Biochemist: The target is a DUF4325 domain-containing protein from Flavobacteriales: MEINLGDFKNSYSSVFTGRPQGKLARQKLNLDKIDNSSEVIYVIIPDGVSSINPSFFLGLFFDSYKKLKDKFNTKYKFKFLSNNPETINVLQENINDALRNAHNSVNVDFNNLFKL

The starting design is a 71-residue minibinder: SEISADKKIERPKKKKAIKTYKKKEKKYAAGGSLKDKKAFIIARVVRIMLEKGLIMPDLALETAKEYIKKL

The two are predicted to dock like this:
């Protein structure tokens, strides 16, 4: 199954931004239901996108990450339609930064947090 | 997996959030009500997570609230 994020970008913008905008995209895509399925989801990042703000990504996917944890990367695969390798690297870094924050949020060791 | 070594890129949002939650921590430190005690713990947890670089401000409050539910 494929989902295309192009529907959630302003045609005059090259950036996905804002956690509320990510949450709205999540609602419109019905990802709560999709997360219960066994399907692999291919997320299409259209040509012309220059960055994905981590806040937008987390608005869209943090609830999926909390549910799926280590299975998130098996469930969701990202495809970048850009022909520019530098753009692809930036977009991958944006996603990796958001996922690192999601991982840390879910796996905080509160017993160690107050140490020292 | 290695944590990014790019810790020197501290964003102004992170520093502003730390200052905000330090102020909240002081505000609720002497509170006697259950509400004030919870607000103190939340503010302290958020501040520590941000100072340690564990989490971005967008998730810090939500993460701290989940901690309180487990107490």
């Amino acid at each position: 199954m494929e989902i295309n994020l192009g529907d959630f970008k302003n045609s005059y913008s090259s950036v996905f931004t804002g956690r509320p905008q990510g949450k709205l995209a999540r609602q419109k895509l019905n990802l709560d239901k999709i997360d219960n399925s066994s399907e692999v989801i291919y997320v299409i990042i259209p040509d012309g996108v220059s960055s994905i703000n981590p806040s937008f990504f987390l608005g869209l996917f943090f609830d999926s990450y909390k549910k799926l944890k280590d299975k998130f990367n098996t469930k969701y695969k990202f495809k970048f339609l850009s022909n520019n390798p530098e753009t692809i690297n930036v977009l991958q870094e944006n996603i990796n930064d958001a996922l690192r924050n999601a991982h840390n949020s879910v796996n905080v060791d509160f017993n160690n947090l107050f140490k020292l | 997996s290695e944590i990014s070594a790019d810790k020197k890129i501290e964003r102004p949002k992170k520093k502003k959030a730390i200052k905000t939650y330090k102020k909240k921590e002081k505000k609720y430190a002497a509170g006697g009500s259950l509400k004030d005690k919870k607000a103190f713990i939340i503010a302290r947890v958020v501040r520590i997570m941000l100072e340690k670089g564990l989490i971005m401000p967008d998730l810090a409050l939500e993460t701290a609230k989940e901690y309180i539910k487990k107490l």

Structural biologist: Every structure and shift in binding we discuss is computed from predicted interfaces, not measured.

Biochemist: Would L54F/L59K be a step backward for this binder?

Structural biologist: Yes, predicted binding worsens sharply. In the parent, binder L59 on helix 3 rests against target L58, F62 and N101, while binder L54, in the preceding loop, makes a backbone hydrogen bond to target N104. The variant has no reliable docked position. Putting a charged lysine against a largely nonpolar patch is a likely cause, though F54 may contribute.

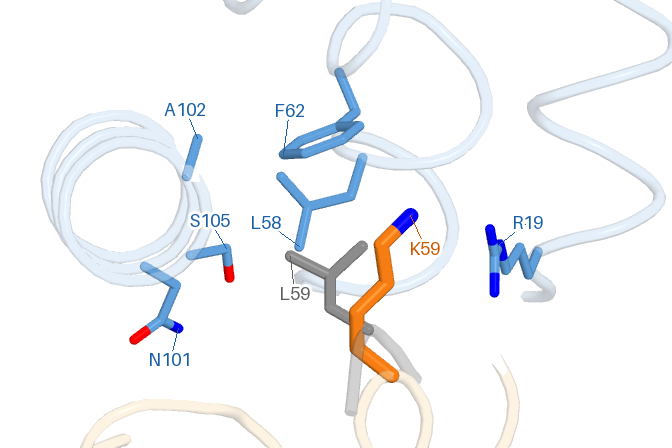
L59K near target L58, F62 and N101, with the old side chain gray, the new one orange and target residues blue. Dashes in these pictures mark polar contacts in a single prediction; the text counts only contacts that most of the models share.

Biochemist: Does K52N/L59D strengthen or weaken the complex?

Structural biologist: It weakens the modelled complex greatly, leaving the binding arrangement uncertain. The parent's K52, on helix 2, lies against target L113, which a shorter asparagine may not reach. Opposite charges at binder position 59 have now both appeared in poor variants, suggesting a need for a nonpolar residue, although neither comes alone.

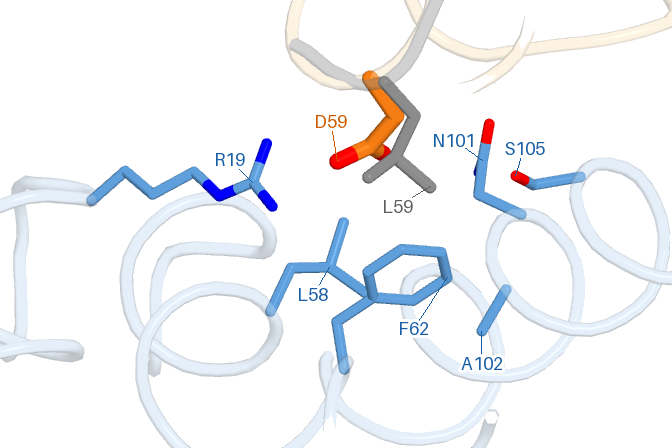
L59D, with the variant laid onto the parent's pose, near target L58, F62 and N101.

Biochemist: Is R44V/D58N favourable or unfavourable for binding?

Structural biologist: Unfavourable, by prediction. The parent's R44 leans on target F114, and its D58 makes a backbone hydrogen bond with target R19 and another hydrogen bond with target S55. The variant cannot be placed with confidence. Asparagine keeps roughly the shape of aspartate, so losing the negative charge near that arginine may be part of the cost.

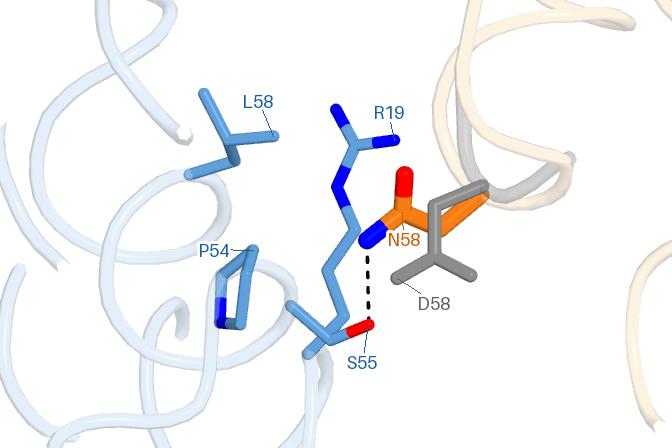
D58N beside target R19, P54, S55 and L58.

Biochemist: Does D58L/E62W reduce the binder's affinity?

Structural biologist: Yes, predicted affinity decreases, and no dependable complex emerges. The parent's E62 forms salt bridges with target R19 and K66 and touches target F62. Replacing it and binder D58 with hydrophobic residues plausibly spoils the charge match between helix 3 and this basic patch.

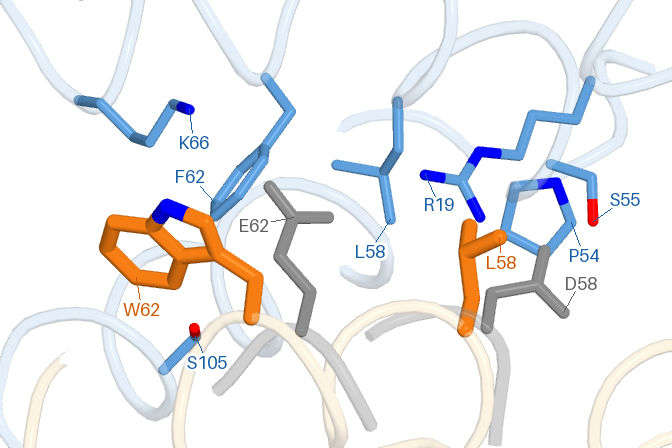
D58L/E62W near target R19, S55, F62 and K66.

Biochemist: How would you tag R44F/D58S: better, worse or tie?

Structural biologist: Worse, as computed. In principle, phenylalanine could take over the contact with target F114, and serine could hydrogen-bond to target S55, but the docking is too uncertain to show either. Losing the charge of binder D58 is again a suspect.

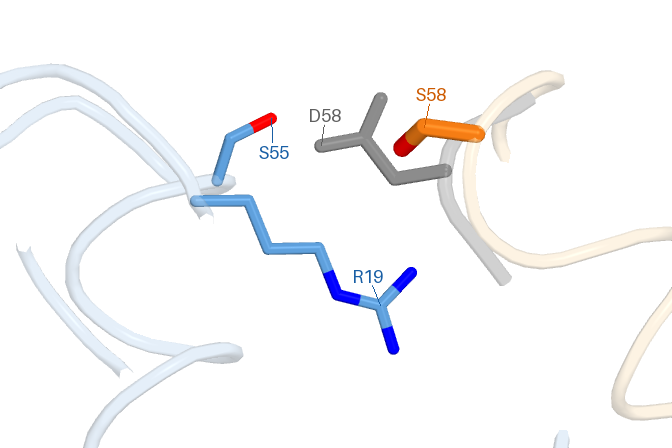
D58S beside target R19 and S55.

Biochemist: Would R44I/Y67W set the binder back?

Structural biologist: No, the prediction is more like standing still. Binder position 44 loses its contact with target F114. The parent's Y67 sits against target F110 and F114, whereas the tryptophan meets target V108, which binder M49 no longer touches. The arginine seems dispensable, but with nothing gained, the parent stays.

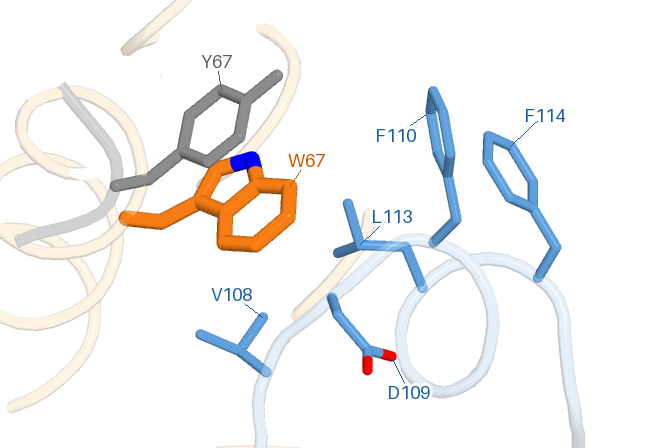
Y67W near target V108, F110 and F114.

Biochemist: Does L54M/Y67W make the complex stronger or weaker?

Structural biologist: Neither, in the model. Binder M54 keeps the backbone hydrogen bond to target N104 and reaches target L113, and this time the tryptophan stays on target F110 and F114. Binder D6 gains a hydrogen bond to target S51, while binder V45 loses touch with target F114. These differences may offset one another, and neither change is kept.

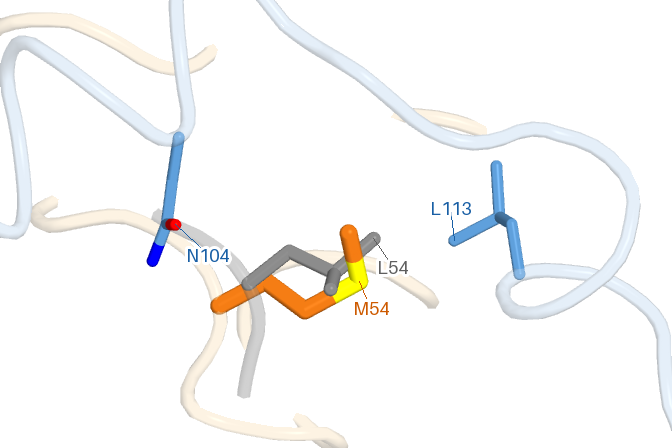
L54M beside target N104 and L113.

Biochemist: Would you call I48N/M56S favourable or unfavourable?

Structural biologist: Unfavourable for predicted binding. The parent's I48 contacts target L113 and F114, and its M56 lies across target P54, L58 and N101, with a backbone hydrogen bond to the last. The variant finds no convincing placement, perhaps because small polar side chains cover these mostly greasy surfaces poorly.

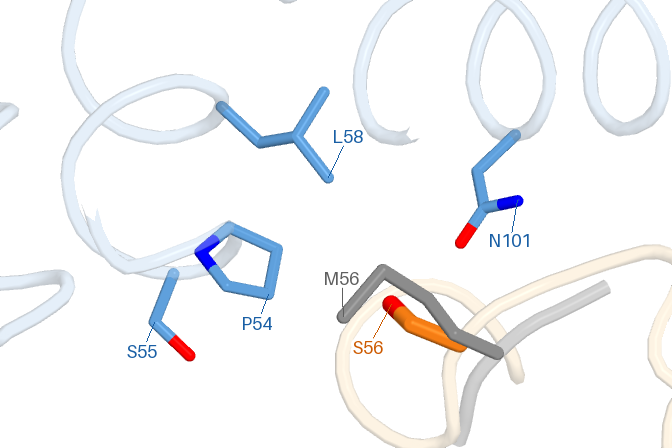
M56S near target P54, S55, L58 and N101.

Biochemist: Does R44Y/L59F lower affinity for the target?

Structural biologist: Yes, affinity is expected to fall, and the new contacts cannot be trusted. Phenylalanine keeps binder position 59 hydrophobic but may be too bulky for the space leucine fills among target L58, F62 and N101. The tyrosine replacing arginine beside target F114 could share the blame.

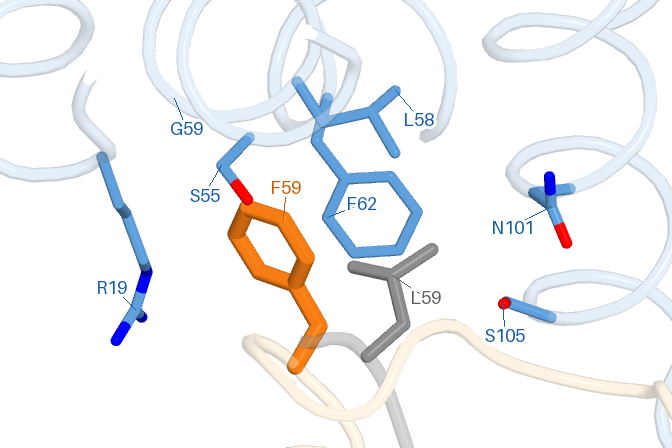
L59F among target L58, F62, N101 and S105.

Biochemist: Is I48L/L54H better, worse or a tie?

Structural biologist: Better by prediction, and it becomes the parent. Binder H54 retains the backbone hydrogen bond to target N104 and now also rests against target D97 and R100, hydrogen-bonding to both, which a leucine side chain cannot do. Binder L48 covers target L113 and F114, as isoleucine does.

Elsewhere, binder K52 trades its packing against target L113 for a hydrogen bond to that residue's backbone, binder L59 reaches target S105, and binder D58 loses its hydrogen bonds. The histidine offers an appealing explanation, but either change could be responsible.

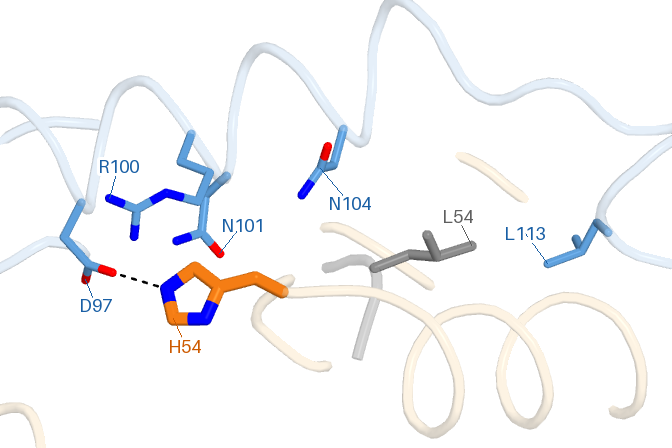
L54H near target D97, R100 and N104.

Biochemist: Would L48I/E62D be a step backward?

Structural biologist: Yes, modelled binding is far worse, with no well-defined complex. Aspartate is a carbon shorter than glutamate and may struggle to keep the salt bridge to target R19. The return to isoleucine beside target L113 and F114 may also hurt, so even two conservative swaps can be costly.

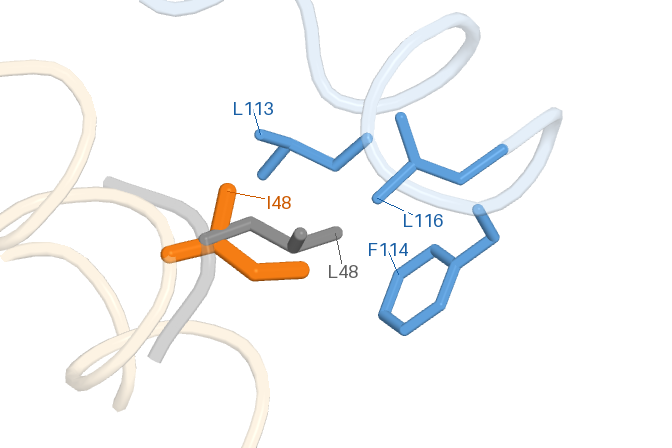
L48I beside target L113, F114 and L116.

Biochemist: Does K7R/G53L strengthen or weaken the complex?

Structural biologist: It strengthens the predicted complex, and both changes carry forward. Neither original residue has a consistent target contact. Now binder R7, on helix 1, forms a salt bridge with target E93, and binder L53 grazes target N104 and V108 from the loop, though binder M49 loses its contact with the latter. Extending the interface may explain the gain, but the credit cannot be divided.

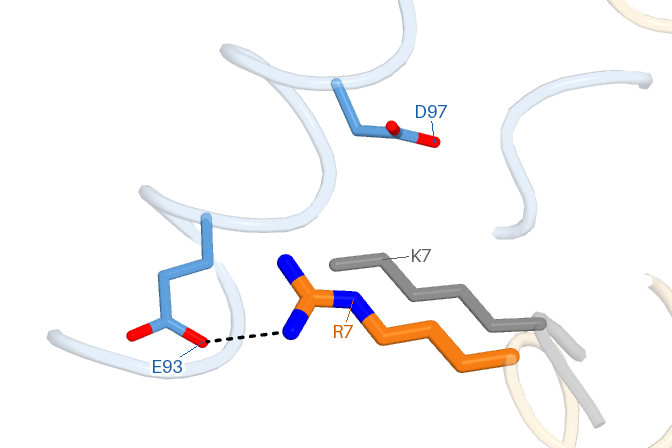
K7R near target E93 and D97.

Biochemist: Is H54E/Y67H favourable or unfavourable for binding?

Structural biologist: Neither; it looks neutral in the model, so the parent is unchanged. Glutamate gives up histidine's hydrogen bond to target D97 and brings a like charge near it, but gains a salt bridge with target R100. Attraction and repulsion may roughly cancel, while the backbone bond to target N104 persists. The binder's smaller H67 still touches target F110 but no longer F114.

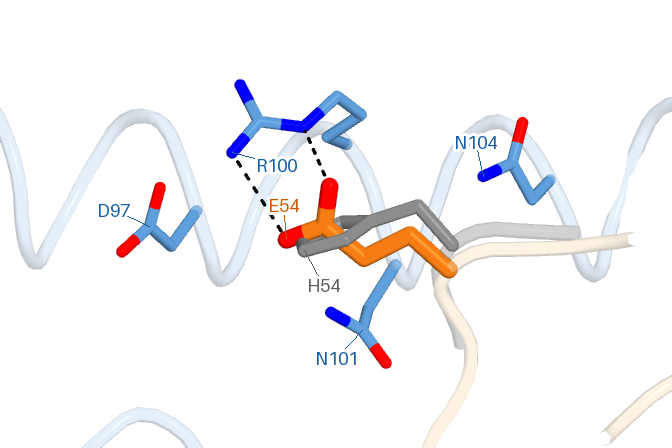
H54E beside target D97, R100 and N104.

Biochemist: Does T20I/L48I reduce the binder's affinity?

Structural biologist: Yes, computed affinity drops steeply. Binder position 20, on helix 1, makes no lasting target contact either way, and binder I48 keeps target L113 and F114 while adding L116. Packing shifts around binder V45 and M49, and hydrogen bonds disappear between binder K52 and target L113 and between binder H54 and target D97.

Those contacts hardly explain so large a drop. Both variants restoring isoleucine fare badly, hinting that its branching near the backbone fits less well here, but each carries a second change.

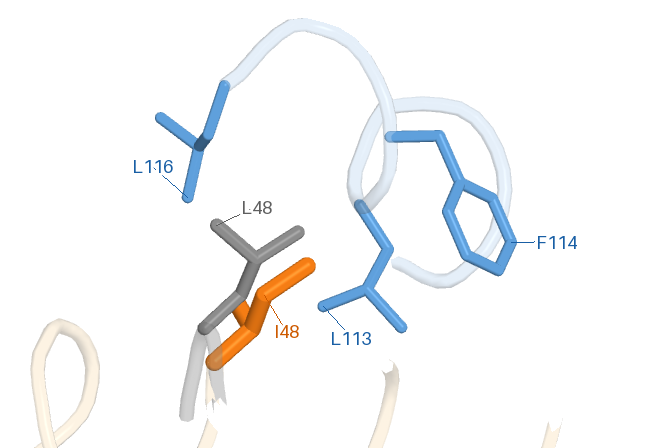
L48I with target L113, F114 and L116.

Biochemist: Which tag fits I55S/D58L: better, worse or tie?

Structural biologist: Worse, by a wide predicted margin. The parent's I55 rests on target S105, whereas serine only brushes target N101. Binder D58 has a salt bridge with target R19 in this parent, and leucine touches that arginine without pairing its charge. Binder R7 also loses its salt bridge, and binder H54 its hold on target D97 and R100. Extra packing on target V108 apparently cannot make up for these losses.

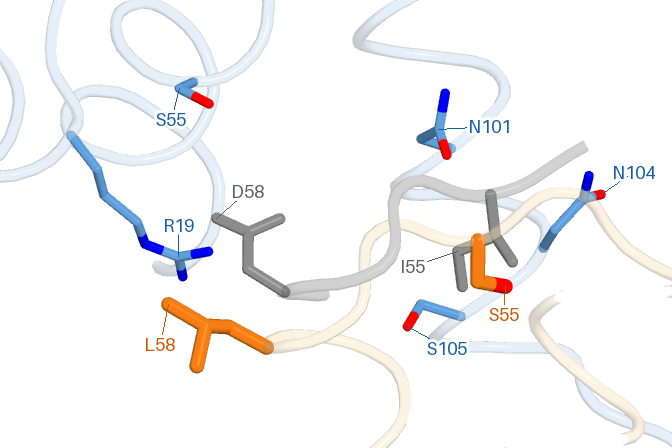
I55S/D58L near target R19, N101 and S105.

Biochemist: Would R44N/L48A be a setback?

Structural biologist: No, predicted binding holds about level, and the parent stays. Binder N44 just skims target F114, and binder A48 keeps target L113 but loses F114. Binder L53 settles against target V108, which may compensate. Since alanine is tolerated at position 48 here, any trouble with isoleucine there seems a matter of shape more than of too little bulk.

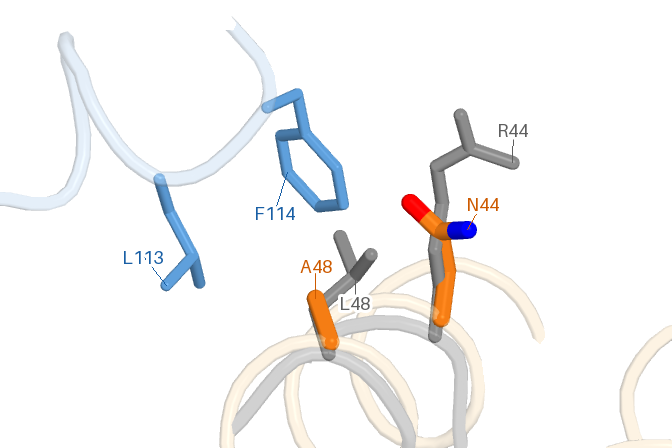
R44N/L48A beside target L113 and F114.

Biochemist: Does D6V/V45A strengthen or weaken the complex?

Structural biologist: It strengthens it in the model, and both changes are kept. The parent's D6 hydrogen-bonds to target N53, whereas valine makes only a glancing contact with target N94. Binder A45 still meets target F110 and F114, and binder M49 and T63 now reach F110 too. The smaller, helix-friendly alanine may let that ring nestle closer, though V6 could also contribute. The gain comes despite losing binder R7's salt bridge and binder K52's hydrogen bond.

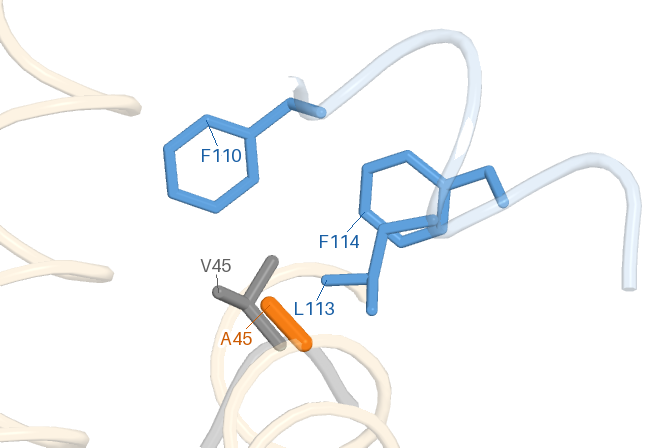
V45A near target F110, L113 and F114.

Biochemist: Which design comes out best overall?

Structural biologist: The one carrying D6V/K7R/V45A/I48L/G53L/L54H, which has a confidently modelled interface and is predicted to bind far better than the start: SEISAVRKIERPKKKKAIKTYKKKEKKYAAGGSLKDKKAFIIARAVRLMLEKLHIMPDLALETAKEYIKKL

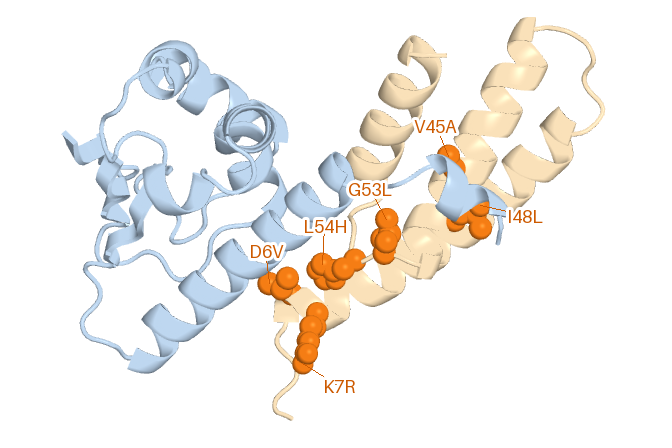
The whole final complex, with the target pale blue, the binder pale orange and side chains that differ from the start as orange spheres.

Biochemist: What does this target want from a binder?

Structural biologist: The predictions favour a close nonpolar fit on two patches. Target V108, F110, L113 and F114 are covered by binder A45, L48, M49 and Y67, suggesting a small residue at 45, leucine at 48 and an aromatic ring at 67, with more freedom at 44. Target P54, L58 and F62 are met by binder M56 and L59, where methionine and leucine remain the preferred choices.

In the binder's loop, the favoured design has L53 against target N104 and V108, I55 against target S105, and a polar residue at 54 to engage target D97 and R100. Backbone hydrogen bonds to target N101 and N104 hold that loop in place. Helix 3 suits acidic residues, with binder D58 and E62 pairing with target R19, and binder E66 with target K66.

The predictions disfavour charge or extra bulk at binder position 59, removing the acid at 58, shortening or removing it at 62, serine at 55 or 56, and asparagine or a return to isoleucine at 48. Because the changes all come in pairs, each preference is an inference, best supported where it recurs, as at binder positions 58 and 59.